Q: The target is a DUF6673 domain-containing protein: MIINNVEIGQLDIFDADSSEKYEKTIDKVIKEAQDSKGLKLSSAIRKQCNAVFNCFNELFGEGTAKKIFGEKVNLLICLKAFDELKNGISEQIKQSEEELNTISSKYSSDRAKRRTKVK

The starting design is a 73-residue minibinder: GISGDEFLDLWARFLKNMLIDAPRSQVRILRRAAKIFIYANIDDDEEELIQKLEREVDEYFDKKEREFVARYQ

Backbone model:
Amino acid sequence: MIINNVEIGQLDIFDADSSEKYEKTIDKVIKEAQDSKGLKLSSAIRKQCNAVFNCFNELFGEGTAKKIFGEKVNLLICLKAFDELKNGISEQIKQSEEELNTISSKYSSDRAKRRTKVK
Amino acid sequence: GISGDEFLDLWARFLKNMLIDAPRSQVRILRRAAKIFIYANIDDDEEELIQKLEREVDEYFDKKEREFVARYQ
């Protein structure tokens, strides 16, 4: 997938290890947002951006956040990057579903024939 | 305006909604895969067994969906 014009690889949500890592790293970003309440705004931005950087590095490998964000600590850029991550995961899920649809069409057709015969 | 804390709440809600979309898609696709395994392995004249197994698959994945929805509330 491409995030901020950088190719960073794919995330297979149907792989057990990748799925677990995705859930854990997003949970960390959510917890950090909750832990940032009451801070001075510049401090909250810095902490939340760092959580986002750690998330991308954990998901796609060390150095990924540097490629995407450079030296910028900007929460709106991080929001855009997560929106693009969501879109990339949705596209990967769609491709996996299309692969399953090819497999299942044989058995779904056979099952429809069986249900018609039993009727 | 929106306060900094209100913004962080909206941001966390966005992240929770993004996170729950993935396991919803997993449940939808894995439910279908489980039913394919039923159809591939159970003779088509075993209609009562097929229907029982389909119900058990649906019950299992309905439970999994309730669990992750509750976790991300």

How does it sit?

A: Its first helix lies along the target. Binder Trp11, Phe14, Leu15 and Met18 gather around target Phe82, while binder Asp9, Asp21 and Arg28 form salt bridges. All structures and outcomes here are computed, so experiments might show something different.

Q: The first trial changes binder leucine 8 to threonine, lysine 16 to glutamine and arginine 71 to valine. Where does it land relative to the baseline, the best design so far?

A: Below it, by prediction. Originally these residues touch target Ser36, touch Ile30 and pair with Glu23, respectively. The variant has no reliable pose, so lost packing and a lost salt bridge are only possible causes.

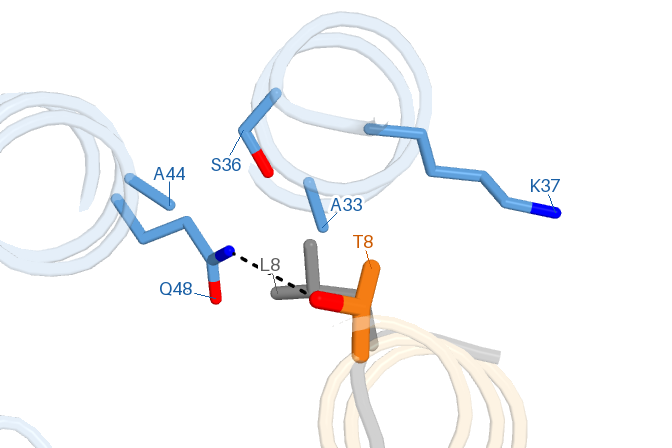
Leucine 8 to threonine, with the old side chain gray, the new one orange, and target Ser36, Lys37 and Ala44 blue. Dashes in these pictures mark polar contacts in a single prediction; the text goes by what most predictions agree on, which may be fewer bonds.

Q: Does methionine 18 to leucine leave binding unchanged?

A: Yes, predicted binding is about the same, so the baseline stays. Leucine keeps methionine's contacts with target Phe82 and Lys86, and its backbone hydrogen-bonds to target Tyr22. One medium-sized hydrophobic side chain apparently substitutes for another.

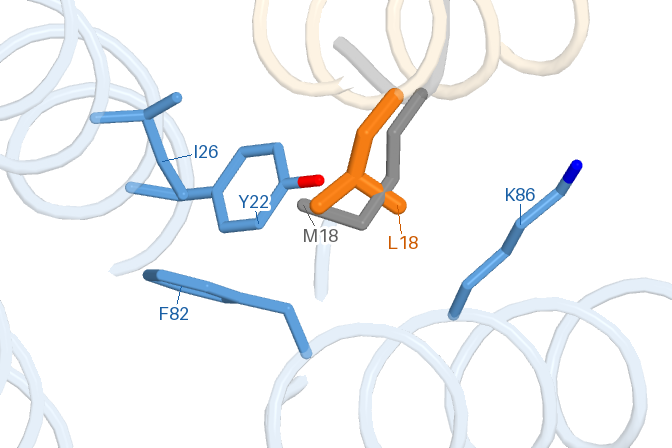
Methionine 18 to leucine, with target Tyr22, Phe82 and Lys86.

Q: Is the binder worse after aspartate 5 to tyrosine and leucine 15 to tryptophan?

A: Yes, it is predicted to bind worse. Binder Asp5 hydrogen-bonds to the backbone of target Gly38, and Leu15 nestles against target Val29, Ile30 and Phe82. Tryptophan may overfill that space, but the new pose is uncertain and either edit could be responsible.

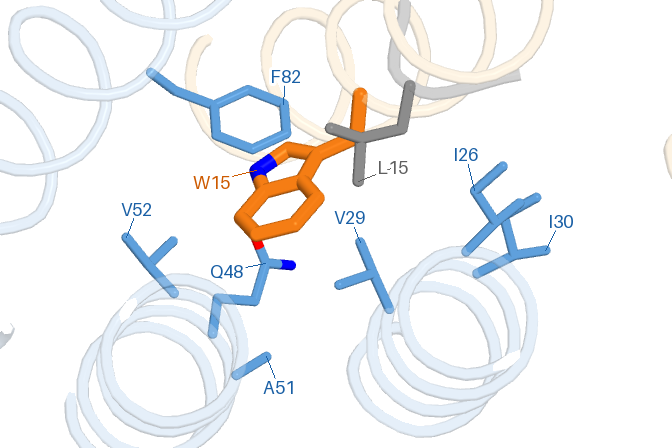
Leucine 15 to tryptophan, with target Val29, Ile30 and Phe82.

Q: With leucine 8 to isoleucine, lysine 16 to glutamate and methionine 18 to glycine, does the binder lose affinity?

A: Yes, predicted affinity falls, and no dependable pose emerges. Glycine removes the side chain resting on target Phe82 and Lys86 and can loosen a helix. Altered branching beside target Ser36 or reversed charge beside Ile30 could also contribute.

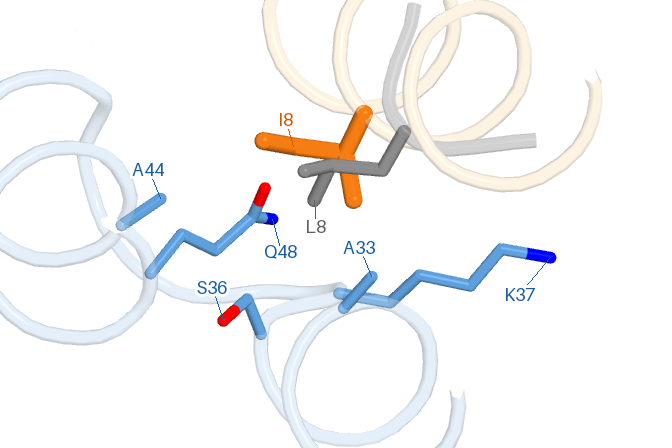
Leucine 8 to isoleucine, with target Ser36, Lys37 and Ala44.

Q: True or false: aspartate 5 to proline, aspartate 9 to glutamate and isoleucine 36 to valine would together outperform the baseline.

A: False, the prediction is a tie, and the edits are dropped. Proline gives up contacts with target Lys37 and Gly38, but glutamate preserves the salt bridge to Lys37. The smaller valine loses target Leu100 while keeping Ser104 and Tyr107. New packing by binder Phe7 and Trp11 may offset the losses.

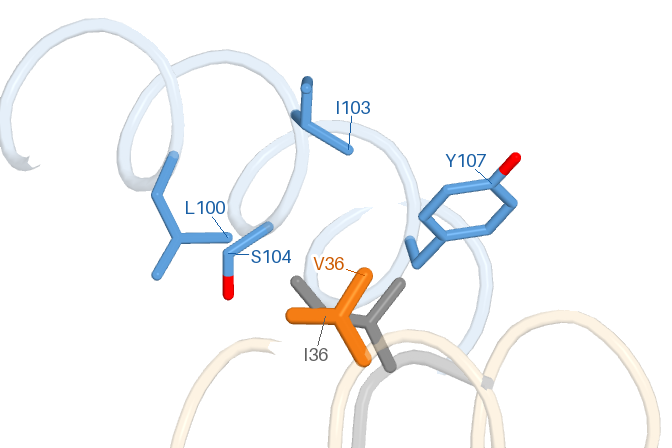
Isoleucine 36 to valine, with target Leu100, Ser104 and Tyr107.

Q: Where do leucine 8 to aspartate, lysine 16 to isoleucine and glutamate 47 to aspartate put the design?

A: Below the baseline in predicted binding, with its placement unresolved. Binder Glu47 has no lasting target contact, whereas Leu8 and Lys16 meet target Ser36 and Ile30. Putting a charge where leucine packs may be costly, though that edit is not isolated.

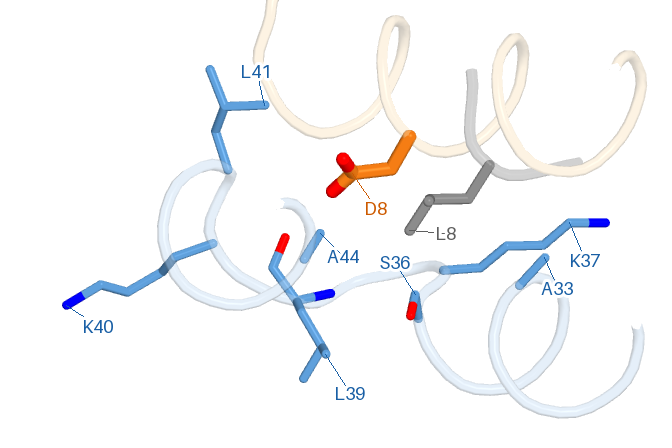
Leucine 8 to aspartate, with target Ser36, Lys37 and Leu41.

Q: Do methionine 18 to tryptophan and alanine 40 to leucine leave binding unchanged?

A: No, computed binding goes down. Binder Met18 lies against target Phe82 and Lys86, and Ala40 against target Tyr107. Both replacements are bulkier, so crowding is plausible, but there is no trustworthy pose to confirm it.

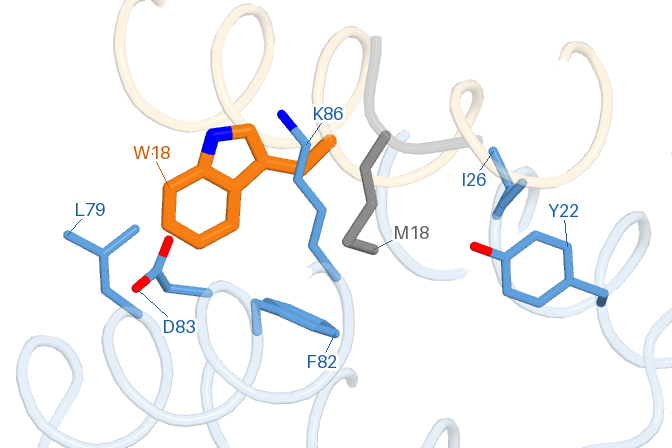
Methionine 18 to tryptophan, with target Tyr22, Phe82 and Lys86.

Q: Is the binder worse after alanine 12 to isoleucine and lysine 52 to arginine?

A: No, it is predicted to bind better and becomes the baseline. Alanine only grazes target Ile30 and Ala33, whereas isoleucine settles against Ala33 and Gln34. Binder Trp11 also gains a hydrogen bond to target Gln48. Position 52 stays off the interface, so filling space at 12 is the likelier explanation, though unproven.

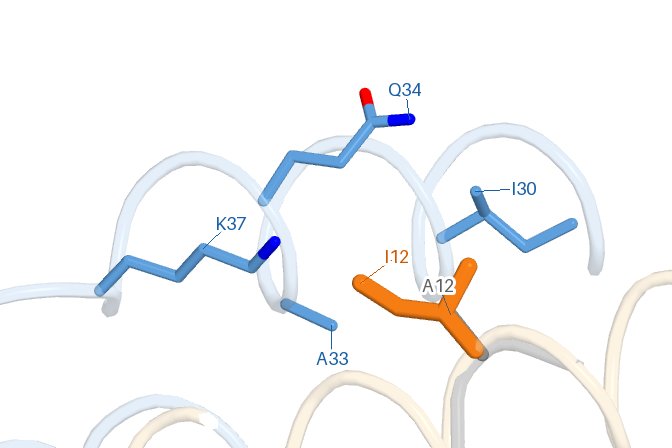
Alanine 12 to isoleucine, with target Ile30, Ala33 and Gln34.

Q: Do isoleucine 12 to aspartate and arginine 28 to asparagine cost affinity?

A: Yes, modelled affinity is lost. The variant cannot be placed with confidence, but the edits remove the hydrophobic side chain against target Ala33 and Gln34 and a positive charge paired with target Glu97. Either loss could matter.

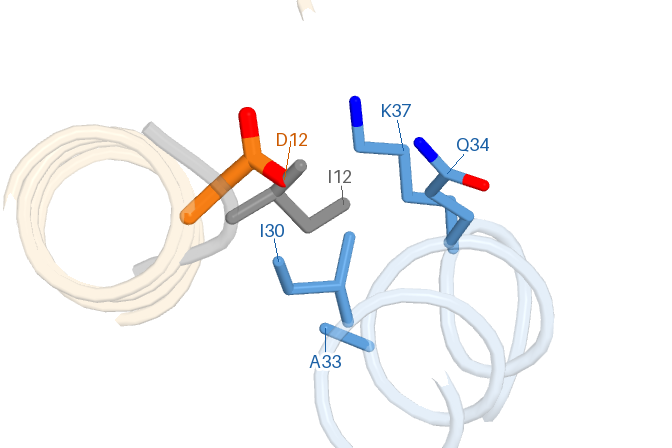
Isoleucine 12 to aspartate, with target Ala33 and Gln34.

Q: True or false: glutamate 48 to alanine would beat the baseline.

A: False, they are expected to tie, so glutamate stays. This position on the binder's second helix has no steady hold on the target with either side chain.

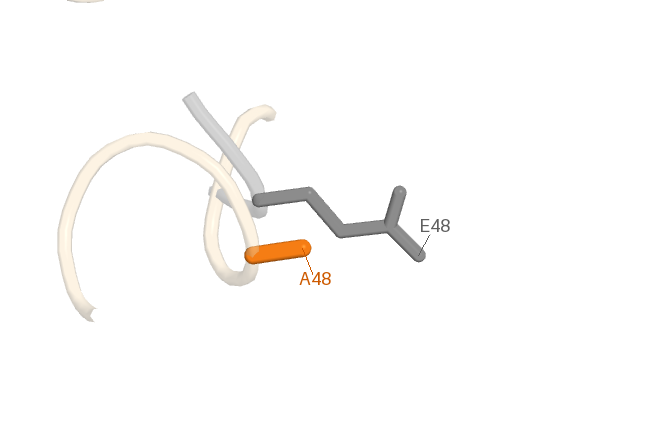
Glutamate 48 to alanine, with no target residue near enough to draw.

Q: Where does a variant with tryptophan 11 to threonine, leucine 15 to tyrosine and isoleucine 29 to phenylalanine land?

A: Below the baseline, the predictions say, and without a clear pose. Binder Trp11 spans target Gln48, Val52, Leu79 and Phe82, which threonine probably cannot cover. The new rings may also crowd target Val29 and Ile30, beside binder position 15, or target Phe14, beside position 29.

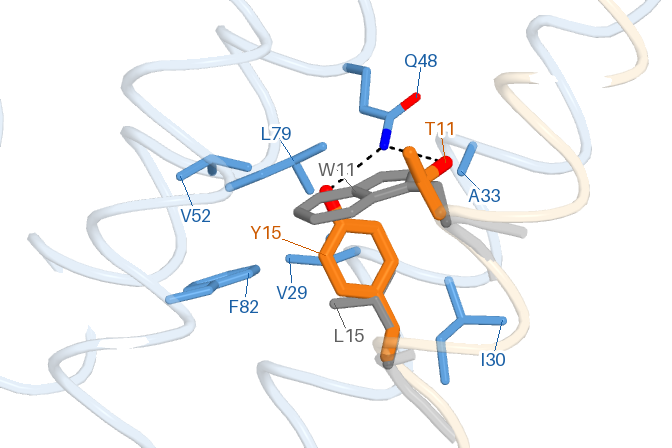
Leucine 15 to tyrosine and tryptophan 11 to threonine, with target Val29, Gln48 and Phe82.

Q: Does leucine 8 to tryptophan leave binding unchanged?

A: No, predicted binding goes up, and the edit is kept. Leucine reaches target Ser36 and Lys37; tryptophan adds Ala33, Ala44, Gln48 and Leu75. Its broad ring seems to fill unused room, outweighing hydrogen bonds lost by binder Asp5 and Trp11. This edit comes alone, so it earns the credit.

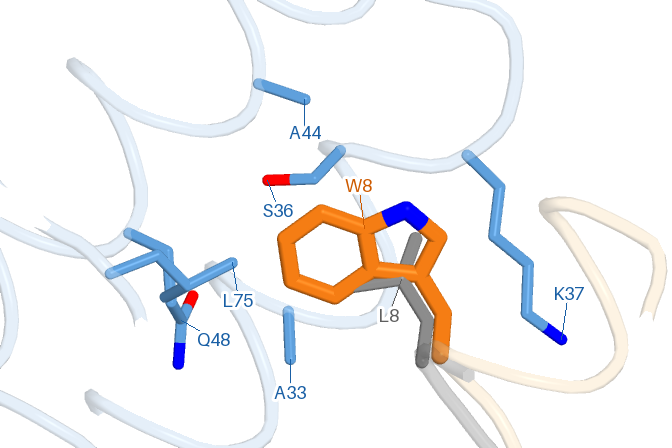
Leucine 8 to tryptophan, with target Lys37, Ala44, Gln48 and Leu75.

Q: Is this new baseline made worse by glutamate 48 to alanine?

A: No, modelled binding is about the same, and the edit is again left out. The position still sits away from the target. A salt bridge appears between binder Asp44 and target Arg111, without evident benefit.

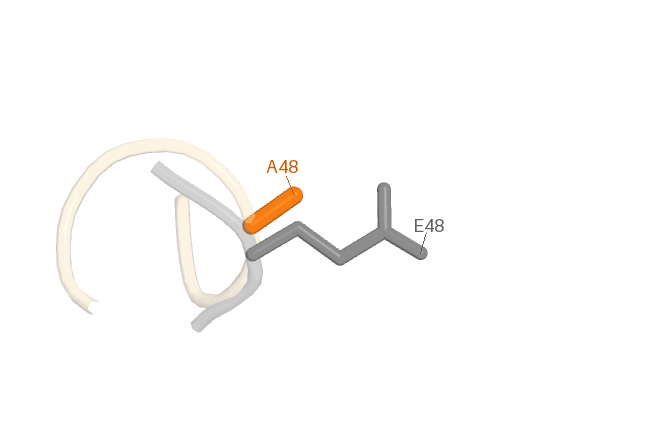
Glutamate 48 to alanine, with the old binder laid onto the new pose and no target residue close enough to show.

Q: Does the binder lose affinity with isoleucine 2 to leucine and tyrosine 39 to arginine?

A: No, predicted affinity is preserved, and the baseline stands. Binder position 2, in a loop, stays disengaged. Tyrosine only brushes target Arg111; arginine makes a backbone hydrogen bond to it but brings like charges together. Binder Asp44 pairs with target Arg111 and Arg115, so attraction and repulsion may cancel.

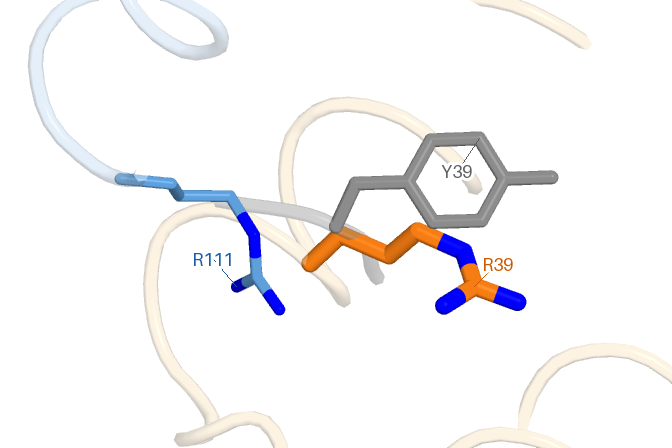
Tyrosine 39 to arginine, with target Arg111.

Q: True or false: serine 25 to glycine, tyrosine 39 to arginine and glutamate 47 to arginine would outperform the baseline.

A: False, they tie in the predictions, so nothing carries forward. Glycine loosens the contact with target Ile93, while binder Ile29 picks up target Ile93 and Ser96, perhaps compensating. Binder Arg39 merely skims target Arg111, and position 47 remains off the interface.

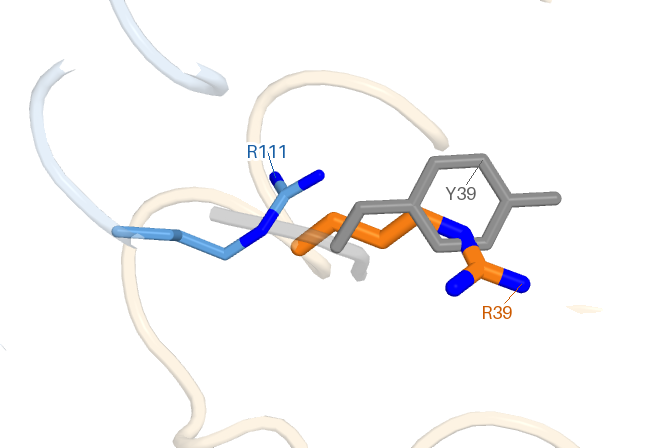
Tyrosine 39 to arginine, beside target Arg111.

Q: Where do methionine 18 to leucine, serine 25 to glycine and arginine 32 to leucine leave the design?

A: Above the baseline in predicted binding, so all three are kept. Binder Leu18 retains target Tyr22, Phe82 and Lys86 but loses Leu85. Gly25 hardly reaches target Ile93, and Leu32 keeps target Leu100 while losing arginine's hydrogen bond to Asn101. The first two edits have appeared in ties, hinting that a nonpolar neighbor suits target Leu100, but their separate effects here are unknown.

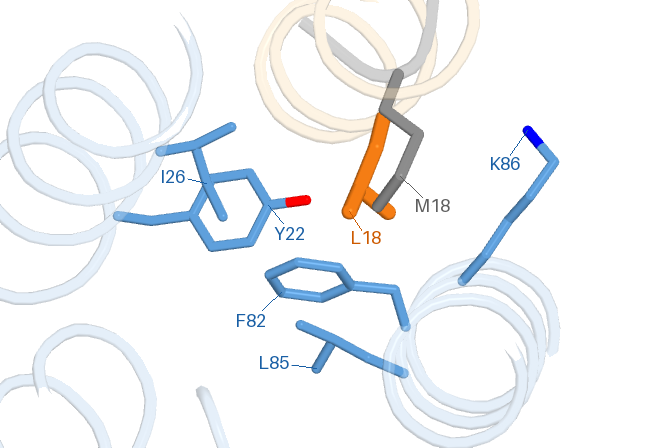
Methionine 18 to leucine, with target Tyr22, Phe82, Leu85 and Lys86.

Q: Do phenylalanine 37 to leucine, tyrosine 39 to arginine and glutamate 47 to arginine leave binding unchanged?

A: No, computed binding goes up, making this the baseline. Tyrosine's faint contacts with target Ser104, Tyr107 and Arg111 disappear, and none of the new residues consistently meets the target. The contacts do not explain this gain.

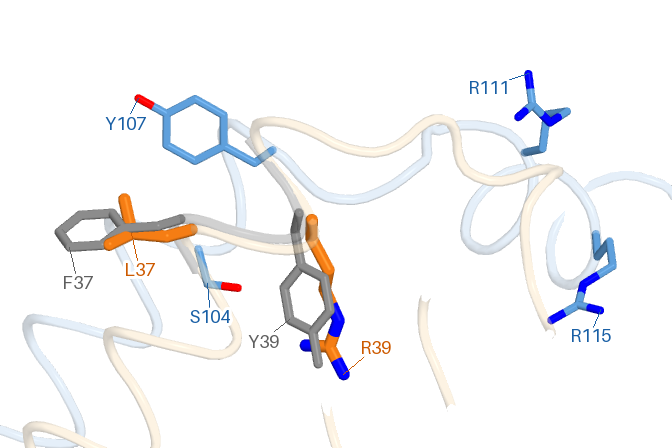
Tyrosine 39 to arginine and phenylalanine 37 to leucine, with target Ser104, Tyr107 and Arg111.

Q: Is the binder worse after arginine 13 to glutamine and proline 23 to histidine?

A: No, it is expected to bind better, and both edits stay. Neither new residue holds the target, and proline's contact with target Glu23 is lost. Among other shifts, binder Phe68 now meets that glutamate and Leu19 regains target Tyr22. Removing a mid-helix proline may let the helix seat better, although glutamine could contribute too.

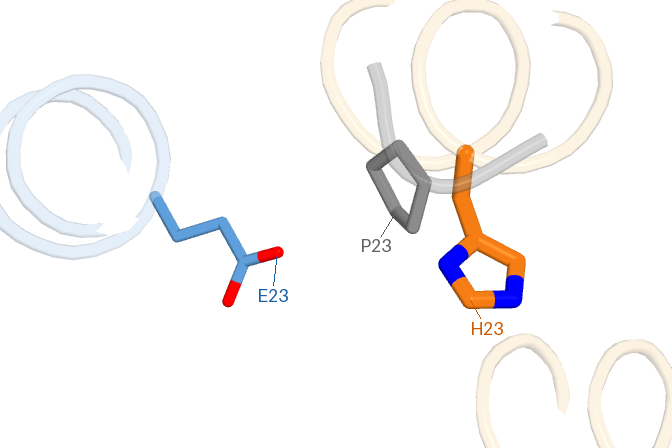
Proline 23 to histidine, with target Glu23.

Q: Which design is best overall?

A: This last one, predicted to bind far better than the start and with a confidently modelled interface: GISGDEFWDLWIQFLKNLLIDAHRGQVRILRLAAKILIRANIDDDERELIQRLEREVDEYFDKKEREFVARYQ

It carries Trp8, Ile12, Gln13, Leu18, His23, Gly25, Leu32, Leu37, Arg39, Arg47 and Arg52.

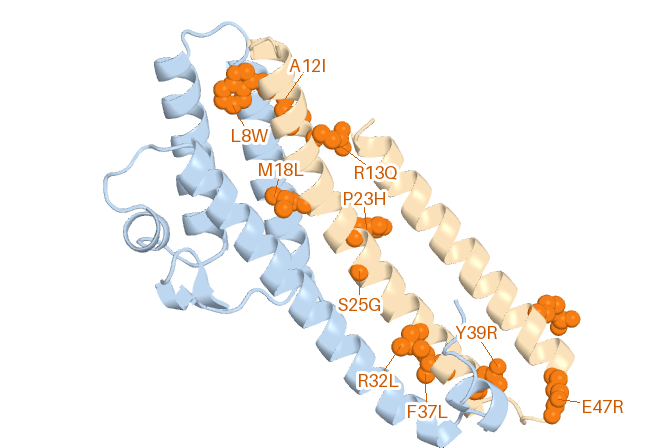
The final complex, with the target pale blue, the binder pale orange and side chains that differ from the start as orange spheres.

Q: What does this target want from a binder?

A: The predictions favor a long helix with a hydrophobic face. The clearest evidence is for tryptophan at binder position 8, reaching target Ala44, Gln48 and Leu75. The best design also has aromatics at 11 and 14 and leucines at 15 and 18 around target Phe82, isoleucine at 12 against target Ala33, and aliphatic side chains at 29, 32 and 36 along target Ile93 to Tyr107.

Polar contacts flank that face: binder Asp9, Asp21 and Arg28 pair with target Lys37, Lys86 and Glu97, and binder Gln26 hydrogen-bonds to target Ser19 and the Ile13 backbone.

The cautions are less certain because they come from combined edits. The predictions disfavor designs with small polar residues at binder positions 8 or 11, aspartate at 12, bulky rings at 15 or 18, glycine at 18, or no positive charge at 28, and they lean toward a helix free of proline at 23.